# Editing a nanobody against a Bacillus alkaline phosphatase

The target is alkaline phosphatase from the Bacillus cereus group, possibly just one domain of it.

Target sequence: MTKQTERMLNRCKSIYLFIRNKGDVTTKELQEEYNVCQRTIQRDLRILQHNGLVFYDNCGNWKITDRKVKVA

Starting nanobody, numbered sequentially rather than by an antibody scheme: QVQLQESGGGLVQPGGSLRLSCAASGSISSDSHMGWYRQVPGKERELVATIFRRGTTYFADSARGRFTISRGNAKNTVYLQMNNLKPEDTAVYYCWSFDMSYGGEETWGQGTQVTVSS

None of these binders has been made or tested, so all structures and binding effects are computed predictions.

## G104Q

In the binder's CDR3 loop, Gly104 hydrogen-bonds through its backbone to target Lys13. With G104Q, the mutant is predicted to fall far short of the parent sequence, our best design so far. No reliable binding pose emerges. Glycine allows backbone angles that other residues resist, so glutamine may distort or crowd the loop.

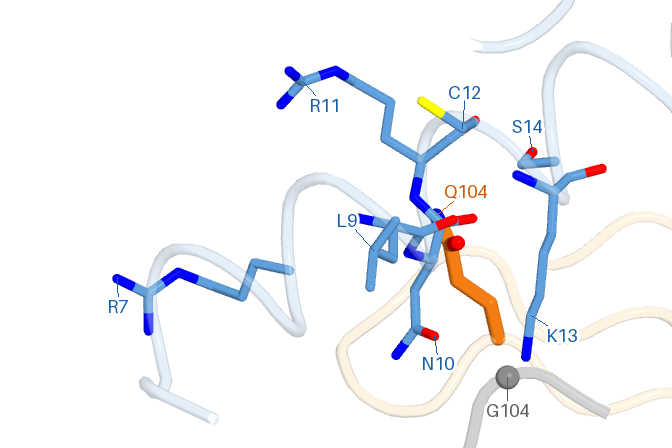
G104Q overlaid on the parent's pose near target Asn10, Lys13 and Ser14, with the old side chain gray, the new one orange and target residues blue. Each close-up shows one of several predicted models, with close polar atoms joined by dashes; the description keeps to bonds found in a majority of the models.

## Y58Q

Binder Tyr58, in CDR2, rests against target Lys22. Y58Q greatly weakens predicted binding and leaves the binder's placement uncertain. An aromatic ring offers a broad face to lysine's long side chain, which flexible, polar glutamine probably cannot match.

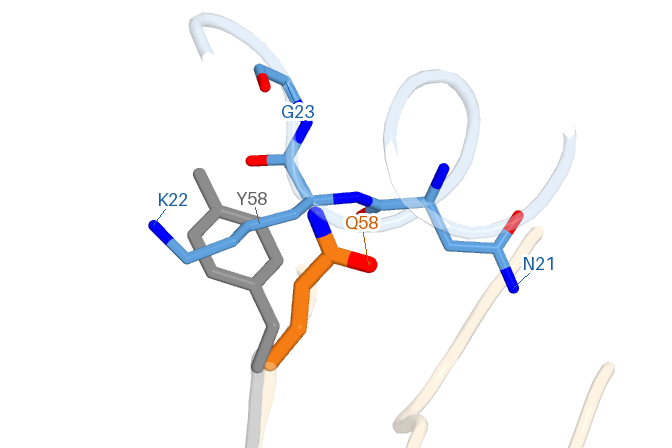
Y58Q overlaid on the parent's pose, beside target Asn21 and Lys22.

## T50I and E106P

Binder Thr50, in CDR2, hydrogen-bonds to target Asn21, while Glu106, in CDR3, touches target Leu17 and forms a salt bridge with Arg20. After T50I and E106P, predicted binding deteriorates sharply, with no dependable pose. Isoleucine lacks the hydroxyl, and proline removes the charge and constrains the backbone. Either could be responsible.

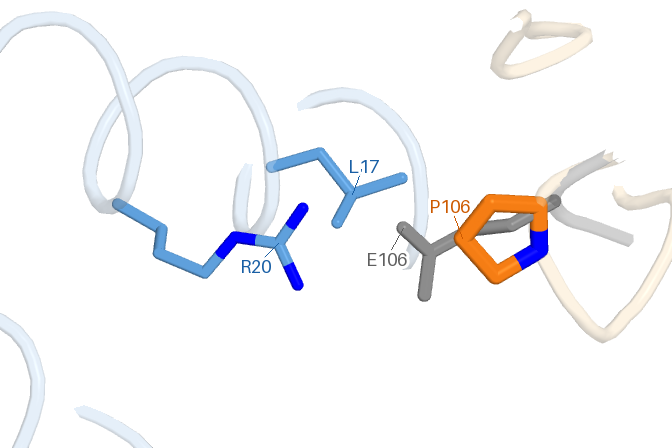
E106P overlaid on the parent's pose, beside target Leu17 and Arg20.

## F52M and G104Q

Consider F52M with G104Q. The binder's CDR2 residue Phe52 nestles against target Phe18, Asn21 and Lys22, and Gly104 holds its backbone bond to target Lys13. The pair is predicted to hurt binding badly, and the complex is unresolved. Since G104Q does this alone, we learn little about methionine at 52.

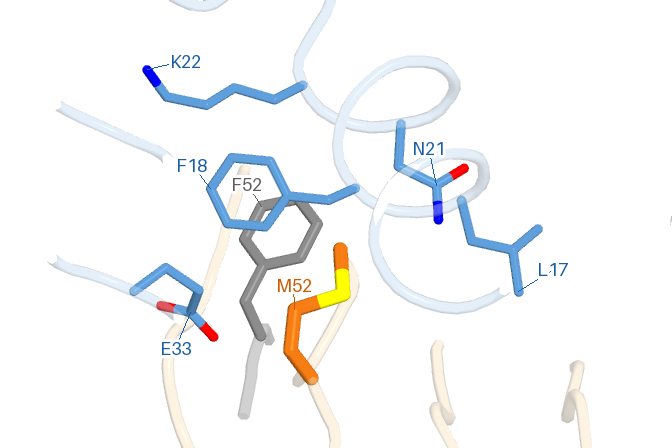
F52M among target Phe18, Asn21 and Lys22.

## R53Y

Binder Arg53, in CDR2, hydrogen-bonds to the backbone of target Glu33 and lies against Glu33 and Tyr34. The R53Y mutant is predicted to underperform the parent sequence by a wide margin. Its pose is too uncertain to read, but a large, rigid ring may fit poorly where arginine can bend.

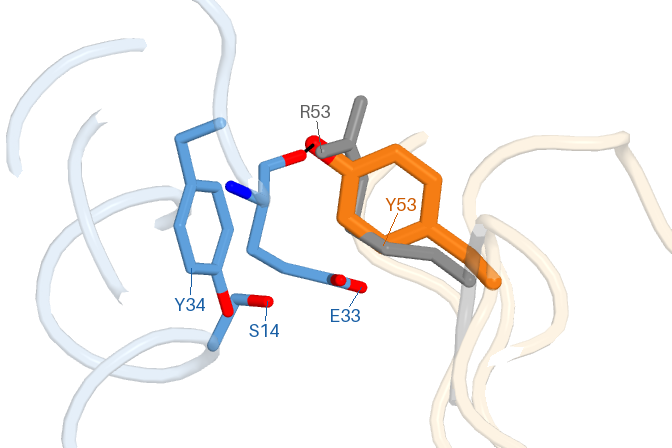
R53Y beside target Glu33 and Tyr34.

## F98E

The ring of binder Phe98, in CDR3, covers Lys13, Ser14 and Leu17 on a target helix. F98E severely weakens modelled binding, and no convincing complex forms. Although Lys13 offers an opposite charge, losing the ring and placing a carboxylate against leucine probably costs more than any pairing could repay.

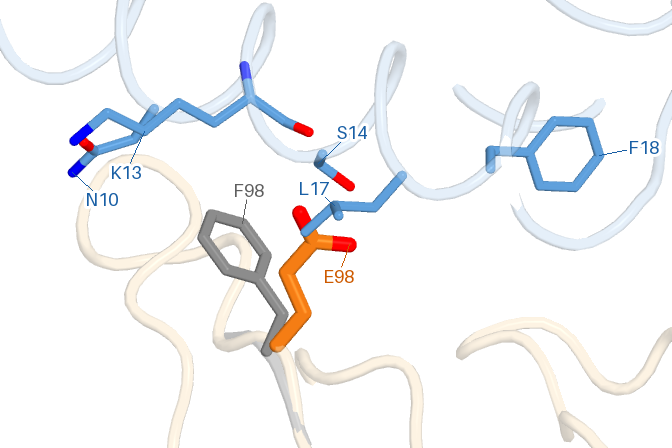
F98E overlaid on the parent's pose, beside target Lys13, Ser14 and Leu17.

## R54V and Y58L

In the binder's CDR2, Arg54 leans on target Glu33 and Tyr58 on target Lys22. Following R54V and Y58L, computed binding drops steeply, without a trustworthy pose. One edit removes a positive charge beside an acidic residue and the other removes a ring, and their effects cannot be separated.

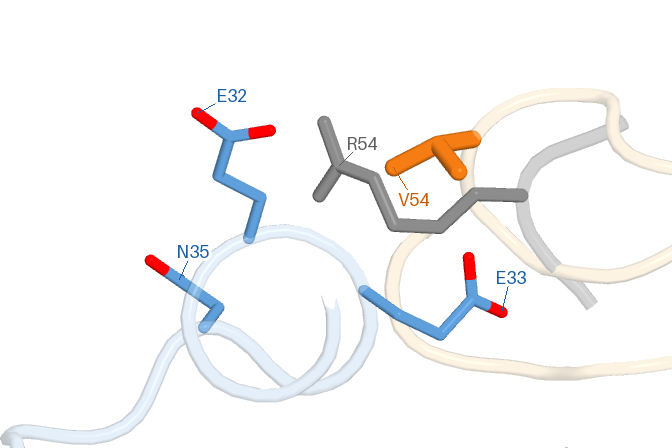
R54V near target Glu32, Glu33 and Asn35.

## Y58F and F98M

Take Y58F with F98M, which alter the binder's rings against target Lys22 and against target Lys13, Ser14 and Leu17, respectively. Together they are expected to harm binding greatly, and the binder finds no clear position. Both keep hydrophobic bulk, so the hydroxyl at 58, the flat ring at 98, or both may matter.

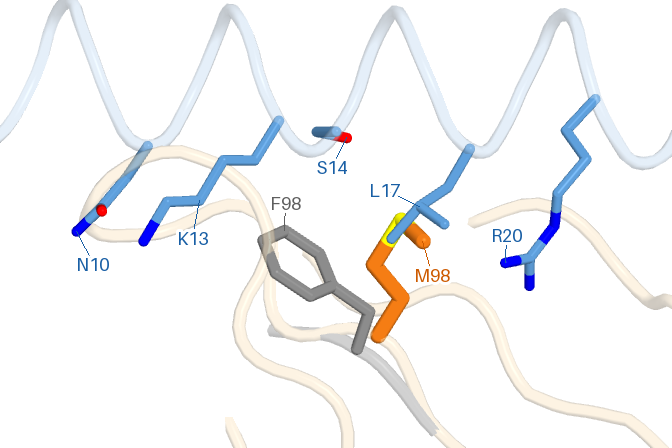
F98M overlaid on the parent's pose, beside target Lys13, Ser14 and Leu17.

## T50V

Binder Thr50 makes its hydrogen bond to target Asn21, and T50V exchanges its hydroxyl for a methyl group. The mutant performs far below the parent sequence in prediction, with no credible pose. Because valine nearly matches threonine in shape, the lost hydrogen bond is the likely cause. The same loss could account for the earlier mutant containing T50I.

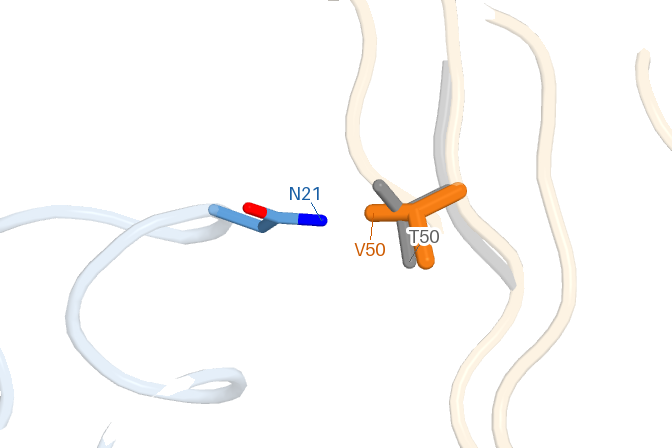
T50V overlaid on the parent's pose, beside target Asn21.

## R53T and F98W

Binder Arg53 contacts target Glu33 and Tyr34, while Phe98 sits on target Lys13, Ser14 and Leu17. R53T with F98W weakens predicted binding drastically, leaving no reliable arrangement to inspect. Tryptophan may be too bulky, or threonine may offer too little nonpolar surface, but neither edit is isolated.

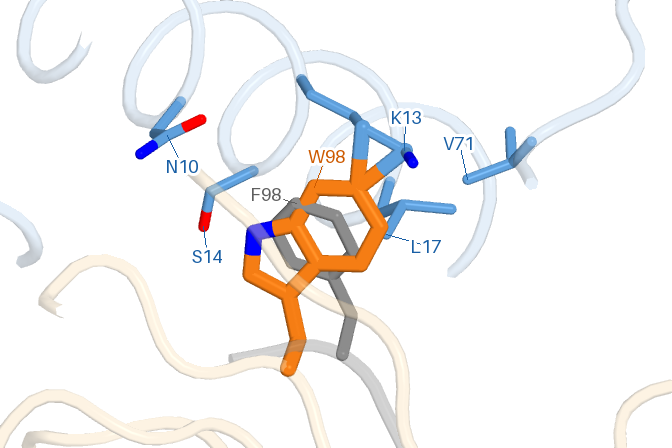
F98W near target Asn10, Lys13, Ser14, Leu17 and Val71.

## R53I

Binder Arg53 touches target Tyr34 and Glu33, hydrogen-bonding to the latter's backbone. After R53I, predicted binding improves, and this mutant becomes the parent sequence.

Ile53 keeps the contact with Tyr34 and uses its own backbone to hydrogen-bond to Glu33. Elsewhere, binder His33 in CDR1 gains a contact with target Phe18. Position 53 evidently does not need a charge. A compact hydrophobic side chain seems to suit the space beside Tyr34, where tyrosine's ring may have been too large.

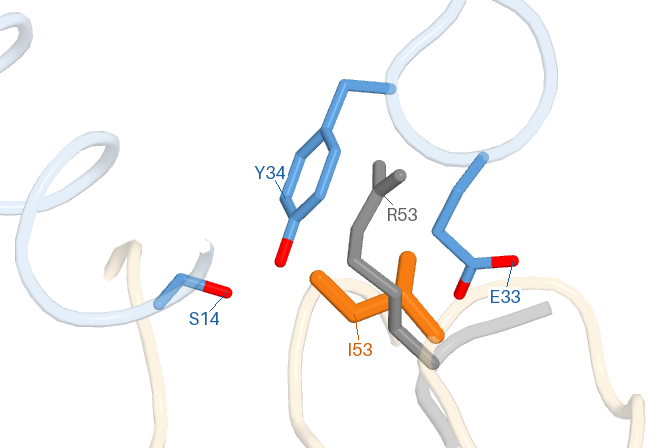
R53I beside target Glu33 and Tyr34.

## T50V and F52Y

Now consider T50V with F52Y. Binder Thr50 bonds to target Asn21, and Phe52 lies against target Phe18, Asn21 and Lys22. The combination is predicted to hurt binding severely and yields no settled pose. T50V was already damaging alone, so we can say only that tyrosine at 52 does not rescue it.

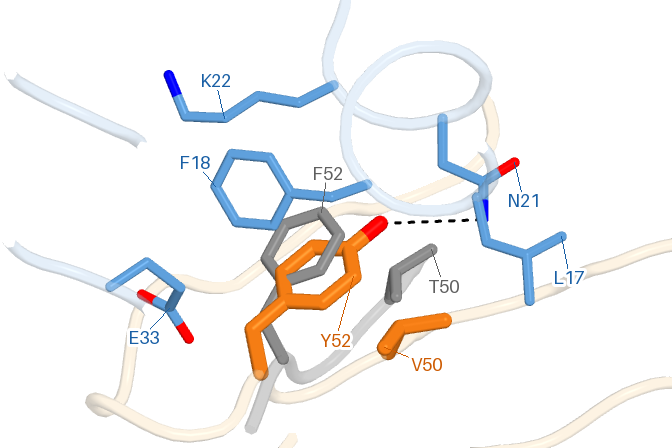
F52Y and T50V near target Phe18, Asn21 and Lys22.

## F52L and Y58F

In the current parent sequence, binder Phe52 and Tyr58 both touch target Asn21 and Lys22, and Phe52 also reaches Phe18. The mutant with F52L and Y58F is predicted to do far worse than its parent, and its docking is uncertain. Leucine may cover this patch less well, or the hydroxyl at 58 may matter. Y58F has now appeared in two poorly faring pairs, but never alone.

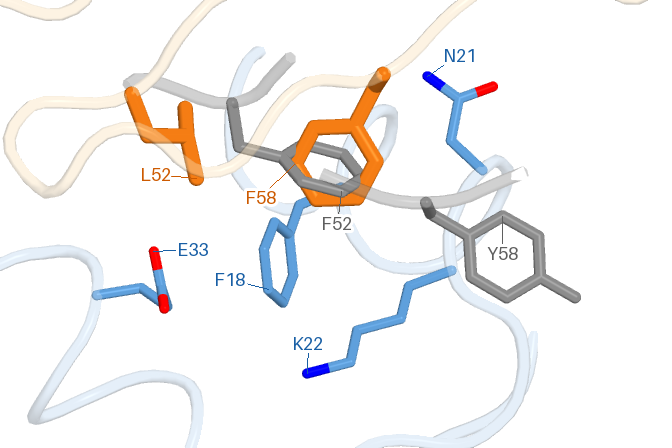
F52L and Y58F near target Phe18, Asn21 and Lys22.

## R54K and F98Y

Binder Arg54 now hydrogen-bonds to the backbone of target Glu32, and both touches target Glu33 and bonds to it through its own backbone. Phe98 still covers target Lys13, Ser14 and Leu17. R54K with F98Y strengthens predicted binding, and both edits join R53I in the parent sequence.

Lys54 retains the positive charge and the Glu33 contacts but loses the bond to Glu32. Tyr98 keeps the ring's contacts and adds a hydrogen bond to the backbone of target Asn10. That bond is a plausible source of the gain, though this mutant cannot apportion the credit.

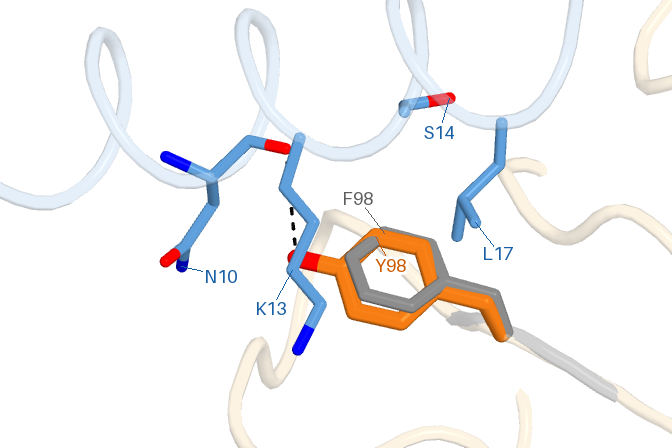
F98Y beside target Asn10, Lys13, Ser14 and Leu17.

## Y98F

Binder Tyr98 spans target Lys13, Ser14 and Leu17 and bonds to the Asn10 backbone. After Y98F, which removes only its hydroxyl, predicted binding deteriorates, so the parent sequence keeps tyrosine.

Phe98 retains the helix contacts, and both it and binder Glu106 pick up target Val71, but the Asn10 bond is gone. This isolates the hydroxyl's contribution and suggests that its hydrogen bond is worth more than the extra packing. Whether Lys54 also helps remains open.

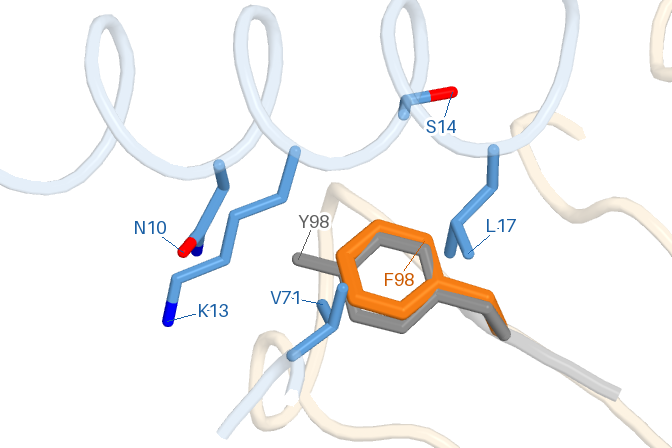
Y98F near target Asn10, Lys13, Ser14, Leu17 and Val71.

## Y98I and Y102V

Take Y98I with Y102V, both in the binder's CDR3. Tyr98 bonds to target Asn10 and covers Lys13, Ser14 and Leu17, whereas Tyr102 only grazes Asn10. The pair is predicted to hurt binding greatly.

The binder shifts, leaving Ile98 touching only target Asn10 and Val102 against target Arg7. Binder His33 loses its hydrogen bonds to target Tyr34 and the Ser14 backbone, along with its Phe18 contact, and rests against Tyr34 instead. Binder Asp31 gains a hydrogen bond to target Asn35, and binder Tyr37 reaches target Ala72, but these evidently do not compensate. Losing the ring at 98 plausibly unseats the binder, although Y102V may contribute.

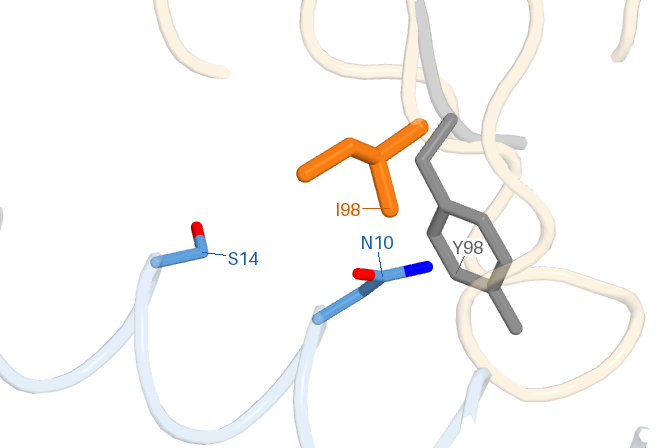
Y98I near target Asn10 and Ser14, with the parent binder overlaid on the mutant's pose.

## The resulting design

The best design carries R53I, R54K and F98Y. It is predicted to bind far better than the starting nanobody, with a confidently modelled interface.

Its sequence: QVQLQESGGGLVQPGGSLRLSCAASGSISSDSHMGWYRQVPGKERELVATIFIKGTTYFADSARGRFTISRGNAKNTVYLQMNNLKPEDTAVYYCWSYDMSYGGEETWGQGTQVTVSS

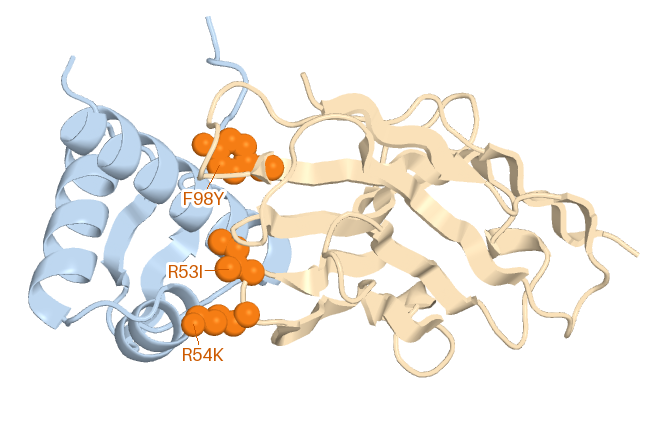
The whole complex, with the target pale blue, the binder pale orange and side chains that differ from the start as orange spheres.

## What this target wants from a binder

Along the target helix from Asn10 to Leu17, the predictions favor tyrosine at binder position 98, with a ring for packing and a hydroxyl for the Asn10 backbone. Binder His33, Trp96 and Met100 also engage this helix, though none was varied. Gly104 is best kept for its backbone bond to target Lys13, which also forms a salt bridge with binder Glu105 in the best design.

Around target Arg20, Asn21 and Lys22, the predictions favor a hydroxyl at binder position 50 and tyrosine at 58. The framework residue Tyr37 adds hydrogen bonds and Leu47 adds packing. Binder Phe52 and the Glu106 salt bridge to Arg20 are sensible to keep, though neither was changed alone. Beside target Glu33 and Tyr34, a compact hydrophobic residue is favored at 53, and a positive side chain is compatible at 54.

The predictions argue against valine at 50, tyrosine at 53, glutamine at 58 or 104, and an acid at 98. Every mutant without a ring at 98 fares much worse, and even losing a single hydroxyl, at 50 or 98, weakens predicted binding.